# Reading the interface of a minibinder against CheW

An arginine on a loop, beside an exposed strand, marks this binding site on the purine-binding chemotaxis protein CheW from Nevskiaceae.

Target sequence: MSTAATQAMRRGDSVSRWVCFGAGEQLYGLPILSVQEVLRDVQIEPVPGVAEAVLGVLNLRGNVITVIDLRQRLGVPASTPGADARIVVVEHRGESFGLLVDRVADVRKIIDAAIKPAPEVGADGGAVRVHGIYTCDGIPLILLDPASLIEDMRFVA

Starting minibinder, 84 residues: SNDNKIDMILLRIKTSDVDLGEEVVVEHNGINIVLPSLEEILSSADEFVAAEFTAIINGVERTVRIFVLAEDENGDTYYLILSL

A model of the two together, with the target as the first chain:
């Protein structure tokens, strides 16, 4: 069984892999090496007044990590988390944080040359840089920069 | 948080780092994992067909479903997606 990405690797084209997840109707991705694990049924301890998209913290095997609401970070209308909600544990430069998502979809191999430029996404004053957009079967996948999820976040004064 | 809340673990395995016929023993982000041999896993699973295996996760036997994604066509590196 060959996929287009497998055939591209045979021809020497660059590929990358992305963990894909949803917020509302839109799919987003993070680089596979930035994702440490995915958690279900996790209780988040609220923390007042840190930043608008921050839901609180959780204790992950002795480490306290901040949990960010992807919907609020991106300016997607709020929703009560459903049964498919997950926390994606993301690492960037030695720091870990949790990302509450509506669902985790899959892991995809993407031909890098097929990634198209895209503008930043997100709420006022806290835009998230993107690596680009990849479209498969008419369904766009917005490829997020993991550093931008935390570093560019607007903090409550 | 505790280990029974883990839904998915993503492992990157270089074939040069393992004995293909022996159990895979790894530590991943504070999680100790013992899997069947890579040879056994590759014989039963790929990116479209997950297979069930017995794993040891932090000392506890668990049934996991494993999808296998080749990083390249040469078989040098695989991603194992463990669904708990």
């Amino acid at each position: 069984m060959s996929t287009a990405a497998t055939q591209a690797m045979r021809r020497g084209d660059s590929v990358s892999r992305w963990v894909c997840f949803g917020a509302g109707e839109q799919l987003y991705g993070l680089p596979i090496l930035s994702v440490q694990e995915v958690l279900r049924d996790v209780q988040i301890e609220p923390v007042p007044g840190v930043a608008e998209a921050v839901l609180g913290v959780l204790n992950l095997r002795g480490n306290v990590i901040t949990v960010i609401d992807l919907r609020q970070r991106l300016g997607v209308p709020a929703s009560t988390p459903g049964a498919d909600a997950r926390i994606v544990v993301v690492e960037h430069r030695g720091e870990s944080f949790g990302l509450l998502v509506d669902r985790v979809a899959d892991v995809r191999k993407i031909i890098d040359a097929a990634i198209k430029p895209a503008p930043e996404v997100g709420a006022d004053g806290g835009a998230v840089r993107v690596h680009g957009i990849y479209t498969c079967d008419g369904i766009p996948l917005i490829l997020l920069d993991p550093a931008s999820l935390i570093e560019d976040m607007r903090f409550v004064a | 948080s505790n280990d029974n809340k883990i839904d998915m673990i993503l492992l990157r395995i270089k074939t040069s780092d393992v004995d293909l016929g022996e159990e895979v023993v790894v530590e991943h982000n504070g999680i100790n994992i013992v899997l069947p041999s890579l040879e056994e896993i590759l014989s039963s699973a790929d990116e479209f067909v997950a297979a069930e295996f017995t794993a040891i996760i932090n000392g506890v036997e668990r049934t996991v479903r494993i999808f296998v994604l080749a990083e390249d066509e040469n078989g040098d590196t695989y991603y194992l997606i463990l669904s708990l």

That arginine is target R61. Nearby, the binder's first strand pairs with the backbone of target V38 and R40. Every structure and outcome here comes from computation, with nothing measured in an experiment. Each candidate is made from, and compared with, the parent sequence, meaning the best design so far.

## 1. Y79L

Binder Y79, on strand 6, rests against target R17, I32 and L33. Does Y79L improve predicted binding?

No, it is a large regression. The candidate has no reliably placed complex, which suggests that leucine cannot replace the broad ring spanning an arginine and two hydrophobic side chains.

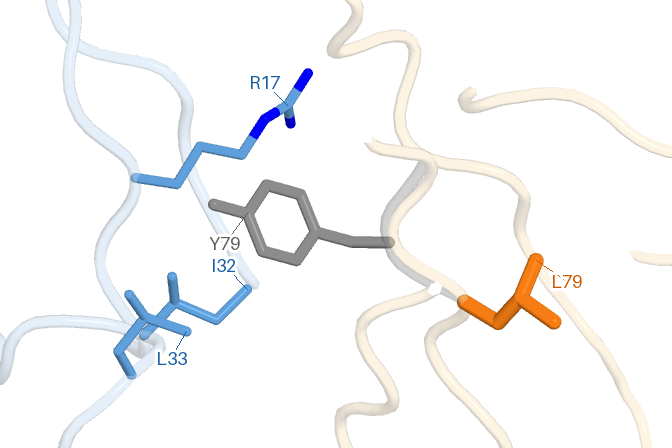
Y79L, laid onto the parent's pose, with the old side chain gray, the new one orange, and target R17, I32 and L33 blue. In every panel, a dashed line is a polar contact in that particular model; the text goes by what most predictions agree on, which may be fewer bonds.

## 2. I31L

Binder I31, on strand 3, lies against target R61. Is I31L worth synthesizing for tighter binding?

Yes, likely so: it is predicted to be far better and becomes the parent sequence. L31 still meets R61, now joined by packing from binder D3. Binder N2 and L10 gain hydrogen bonds to the backbone of target N59 and Q36, respectively. Leucine's shape may fit the arginine's aliphatic stem better, letting neighboring residues settle.

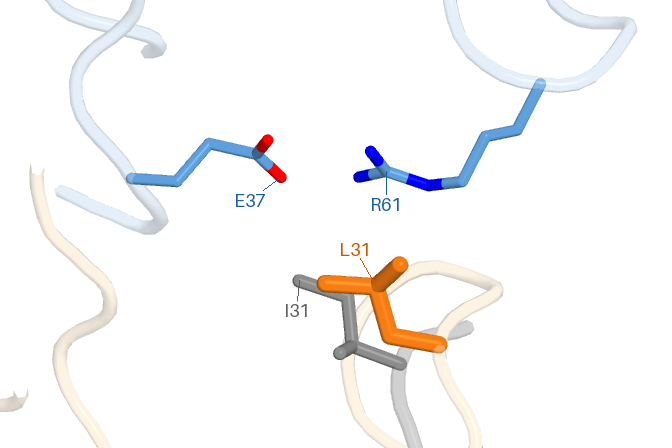
I31L beside target E37 and R61.

## 3. L10S

Binder L10, on strand 1, touches target I32 and pairs with the backbone of target Q36. Is L10S going to bind worse?

Yes, far worse in the prediction. Serine keeps the backbone bond but leans on Q36 instead of I32. The binder shifts, and its D3 loses a salt bridge to target R61. A small polar group probably leaves the hydrophobic patch poorly covered.

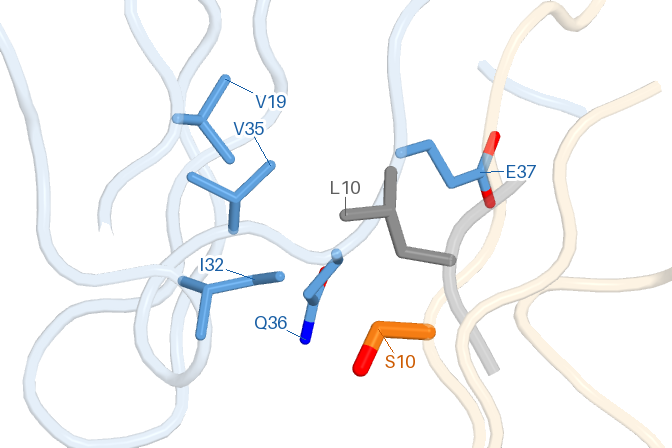
L10S among target V19, I32, V35, Q36 and E37.

## 4. I56T

Binder I56, on strand 4, has no lasting contact with the target. Does I56T represent an improvement?

No; predicted binding is neither better nor worse. Threonine also stays off the interface, which may explain the tolerance, although binder E47 loses a salt bridge to target R17.

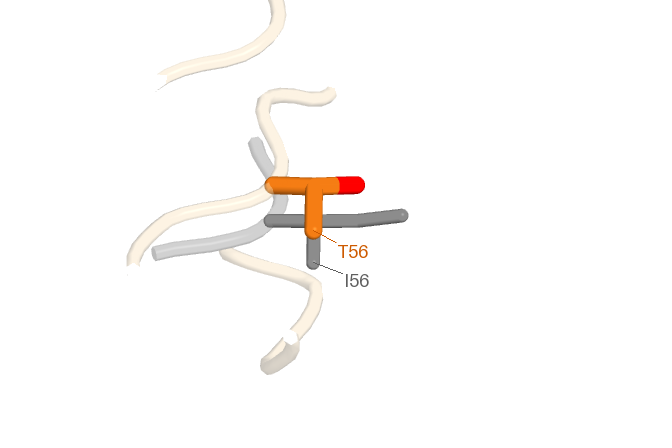
I56T, with no target residue near enough to draw.

## 5. L10I

Binder L10 meets target I32 through its side chain and target Q36 through its backbone. Is L10I worth making if the goal is tighter binding?

Yes, it is predicted to bind better, and it is carried forward. Isoleucine keeps both contacts and adds target V35. Branching close to the backbone suits a strand and seems to cover this patch more fully, even though binder D3 lets go of target R61.

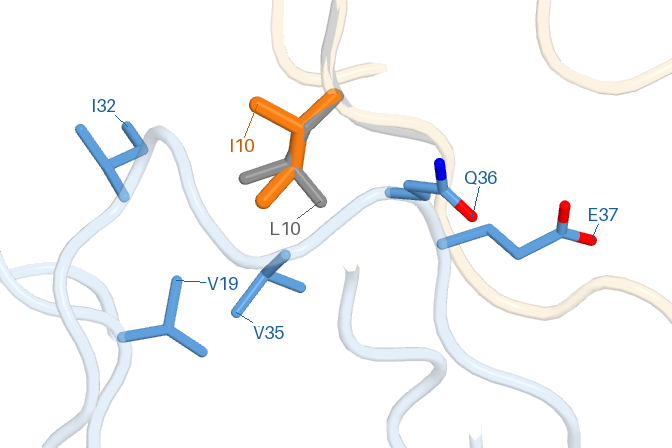
L10I with target V19, I32, V35, Q36 and E37.

## 6. L31K

Binder L31 sits against target R61. Will L31K weaken binding?

Yes, it is predicted to be far worse. Lysine forms a salt bridge with target E37 but brings its positive charge close to R61, and binder I10 loses its contacts with target V35 and Q36. Repulsion and a loosened strand plausibly outweigh the new ion pair.

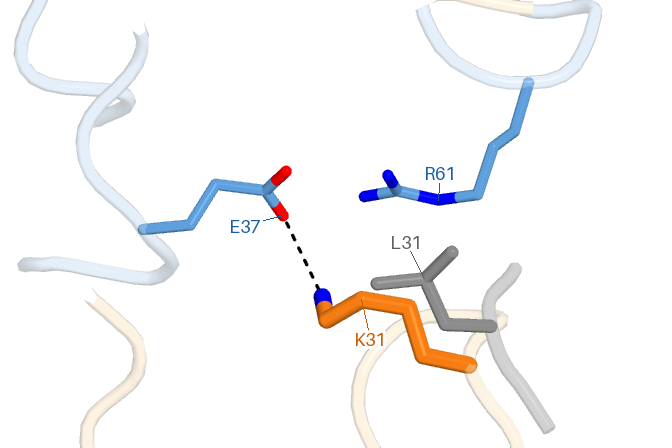
L31K near target E37 and R61.

## 7. N4D+A70Q

Binder loop residue N4 touches target L39, V42 and Q43, while the backbone of binder A70, on strand 5, hydrogen-bonds to target R17. Does N4D+A70Q improve binding?

No; the prediction is about level. D4 only grazes target R40, and Q70 keeps the backbone bond. Binder K5 picks up target V42, perhaps offsetting the loop's lost contacts.

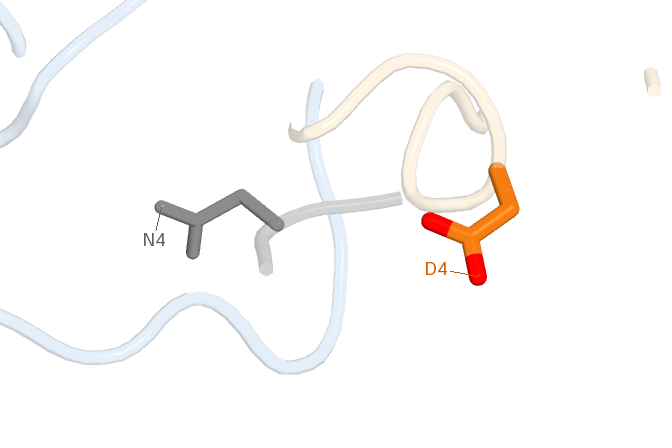
N4D, with the old binder laid onto the new pose and no target residue in drawing range.

## 8. L31E

Binder L31 offers target R61 an uncharged surface. Is L31E worth synthesizing for a tighter complex?

No, it is expected to bind far worse, and no dependable pose emerges. Glutamate might seem a natural partner for arginine, but target E37 is also close. With both charges faring badly, this position appears to need nonpolar packing.

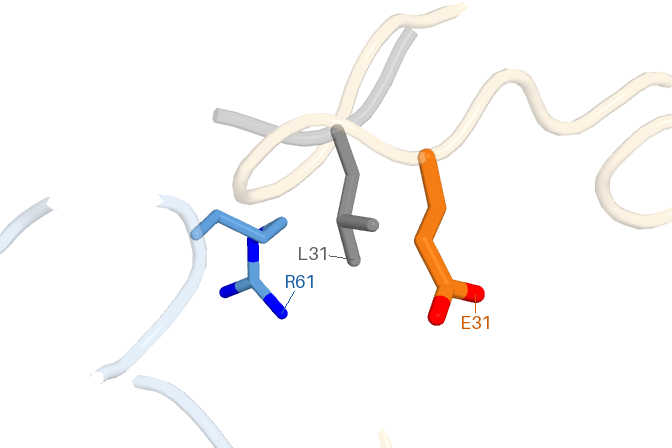
L31E beside target R61.

## 9. N74L

Binder N74 lies in a loop with no consistent target contact. Is N74L going to bind worse?

No, about equally by prediction. Leucine finds no steady partner either, so the added hydrophobic surface probably goes unused. Binder I10 loses its backbone bond to target Q36 without evident cost.

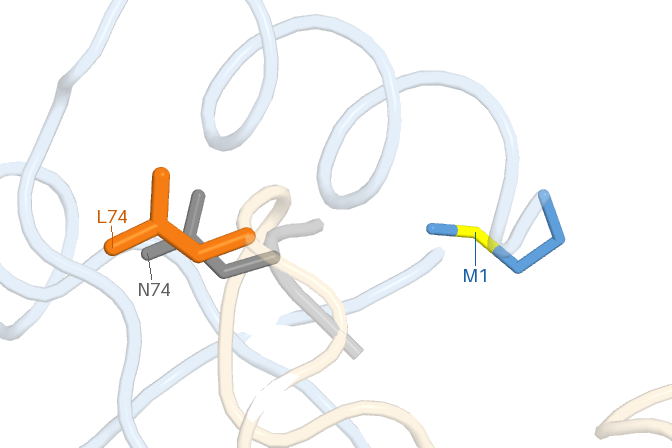
N74L with target M1.

## 10. N29D+A70S

Binder loop residue N29 hydrogen-bonds to target Q36 and E37 and, through its backbone, to target R61. The backbone of binder A70 bonds to target R17. Is N29D+A70S an improvement?

No, it is a predicted regression. Both backbone bonds survive, but D29 loses the hydrogen bonds to Q36 and E37, and binder I10 slips from target V35 and Q36. Replacing an amide donor with a negative charge beside E37 is a plausible cause, though neither substitution is tested alone.

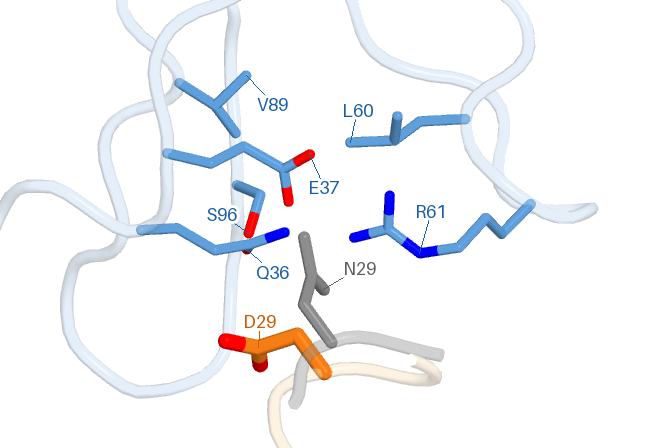
N29D among target Q36, E37, L60 and R61.

## 11. N2D

Binder N2, in the opening loop, contacts target Q43. Does N2D merit synthesis for tighter binding?

Probably not; modelled binding looks unchanged. Aspartate just brushes target N59, suggesting that this end of the chain can rearrange at little cost.

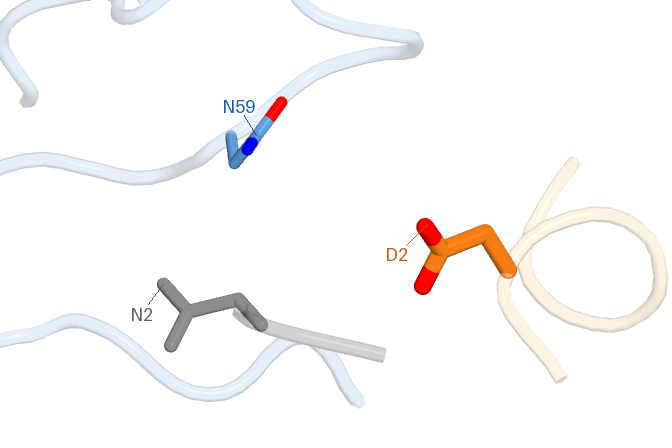
N2D near target N59, with the old binder laid onto the new pose.

## 12. F48D+F67R

Binder F48, in a loop, and F67, on strand 5, make no persistent target contact in the parent sequence. Will F48D+F67R bind worse?

No, it is predicted to bind better, and both substitutions enter the parent sequence. D48 lies against target M1, and R67 lightly touches target V107. These modest contacts do not clearly explain the gain, and neither substitution can take the credit alone.

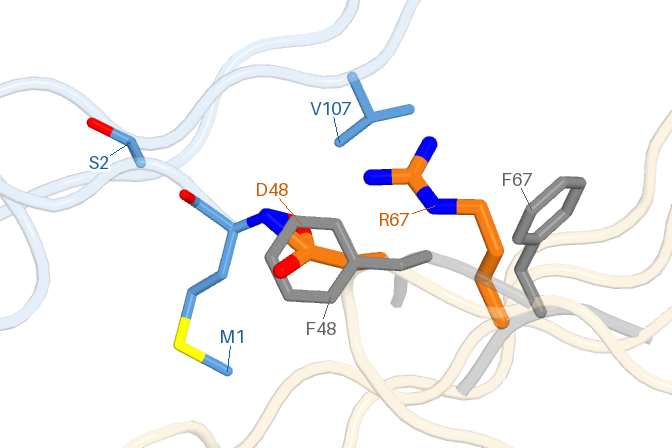
F48D+F67R with target M1, S2 and V107.

## 13. D48N+R67L

Binder D48 meets target M1, and binder R67 skims target V107. Does D48N+R67L improve binding?

No; computed binding is neither better nor worse. Neither new residue holds a target contact, so the two charges appear dispensable. The earlier gain may owe more to removing one or both phenylalanines.

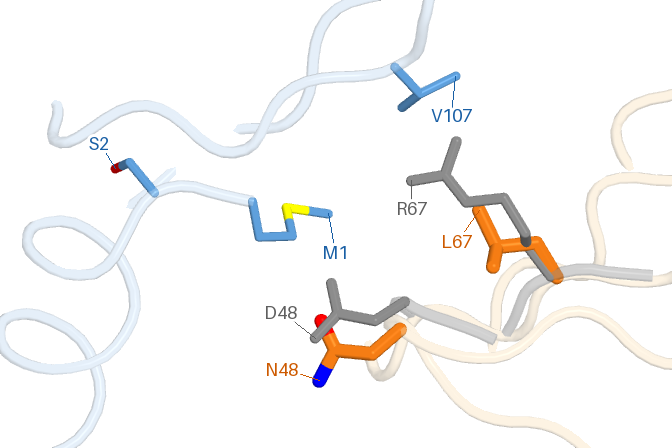
D48N+R67L with target M1, S2 and V107.

## 14. N4D+A70I

Binder N4 rests on target L39 and V42, and the backbone of binder A70 bonds to target R17. Is N4D+A70I worth making to tighten binding?

Probably not; the prediction hardly moves. D4 has only a glancing contact with target R40, while binder D3 regains its salt bridge to target R61. I70 keeps the bond to R17, as glutamine and serine do, presumably because it needs only the main chain.

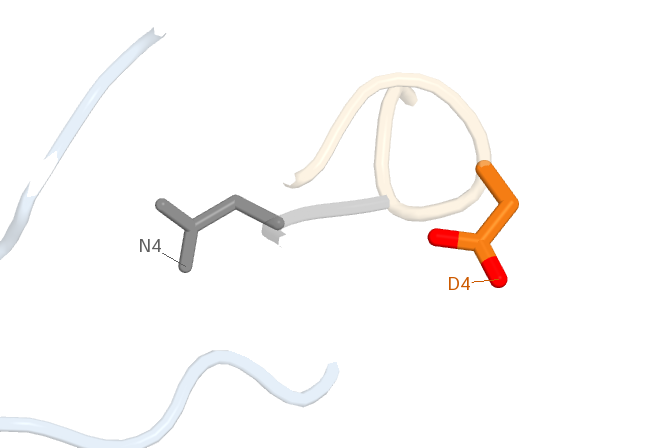
N4D, with the old binder placed on the new pose and no target residue close enough to show.

## 15. M8S

Binder M8, on strand 1, both packs against target V38 and pairs with its backbone. Is M8S going to bind worse?

No, it is expected to bind about equally. Serine gives up the packing but keeps the pairing, which suggests that the backbone matters most here.

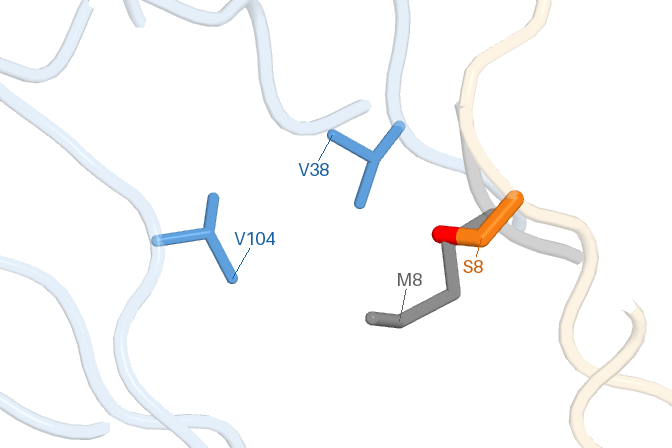
M8S beside target V38 and V104.

## 16. E47D

Binder loop residue E47 forms a salt bridge with target K109. Does E47D represent an improvement?

No; predicted binding stays about the same. The shorter acid keeps the bridge and also lies against K109, so the loop apparently accommodates either length.

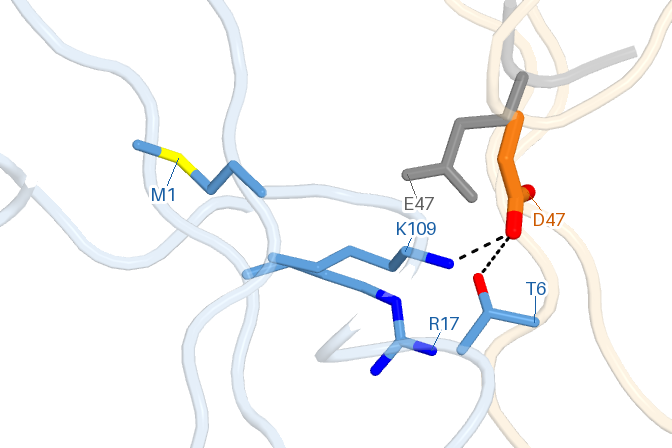
E47D with target M1, T6, R17 and K109.

## 17. I10V

Binder I10 covers target I32 and V35 and pairs with the backbone of target Q36. Is I10V worth synthesizing for tighter binding?

Probably not; computed binding looks unchanged. Valine preserves all these contacts. It shares isoleucine's β-branch, which seems to matter more than the extra carbon.

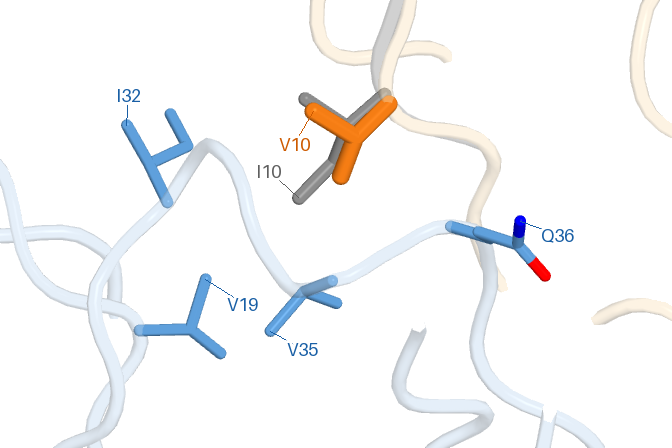
I10V among target V19, I32, V35 and Q36.

## 18. I6K+L69I

Binder I6, on strand 1, hydrogen-bonds through its backbone to target R40, and binder L69, on strand 5, leans on target R17. Will I6K+L69I bind worse?

Yes, the prediction is far worse. K6 scarcely reaches R40. I69 still meets R17, but neighboring binder A70 loses its bond to that arginine. Lysine may be unwelcome near the target's arginines, or isoleucine may disturb strand 5; the pair cannot separate these explanations.

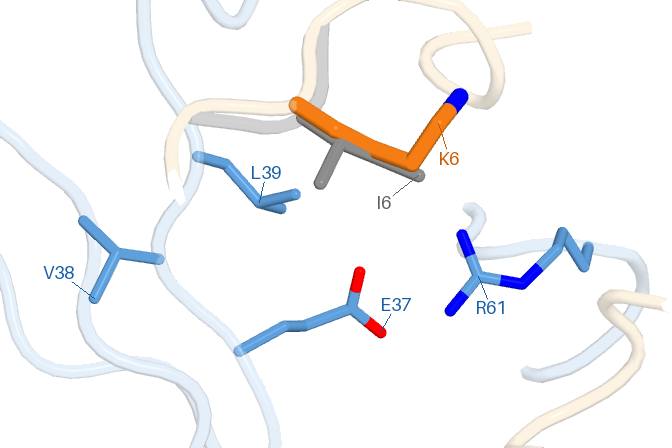
I6K near target E37, V38, L39 and R61.

## What this target wants

The best design is candidate 12, which carries L10I+I31L+F48D+F67R. It is predicted to bind far better than the start, with a confidently modelled interface.

Final sequence: SNDNKIDMIILRIKTSDVDLGEEVVVEHNGLNIVLPSLEEILSSADEDVAAEFTAIINGVERTVRIRVLAEDENGDTYYLILSL

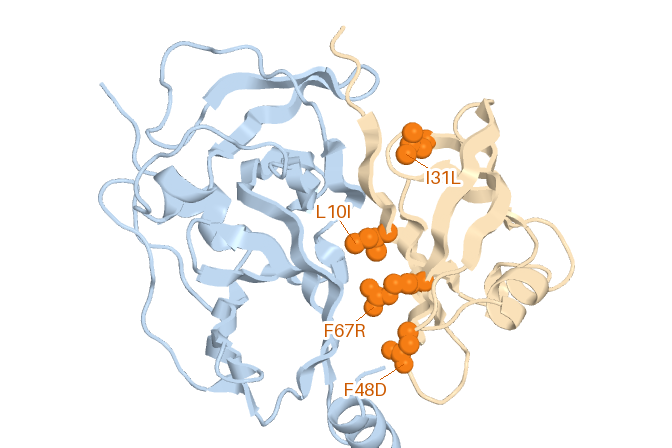
The final complex, with the target pale blue, the binder pale orange, and side chains that differ from the start as orange spheres.

The predictions favor a binder whose first strand pairs with target Q36, V38 and R40, with binder D7 forming salt bridges to target R40 and R86. Around that strand, they favor isoleucine or valine at binder position 10 against target I32 and V35, leucine at binder position 31 against target R61, and tyrosine at binder position 79 across target R17, I32 and L33. Keeping binder N29, I6 and L69 and replacing the phenylalanines at 48 and 67 also look prudent, although that evidence comes from paired substitutions.

On the binder, the predictions argue against either charge at position 31, serine at 10 and leucine at 79. They tolerate the substitutions tried at 2, 4, 8, 47, 56 and 74, while position 70 appears to contribute through its backbone.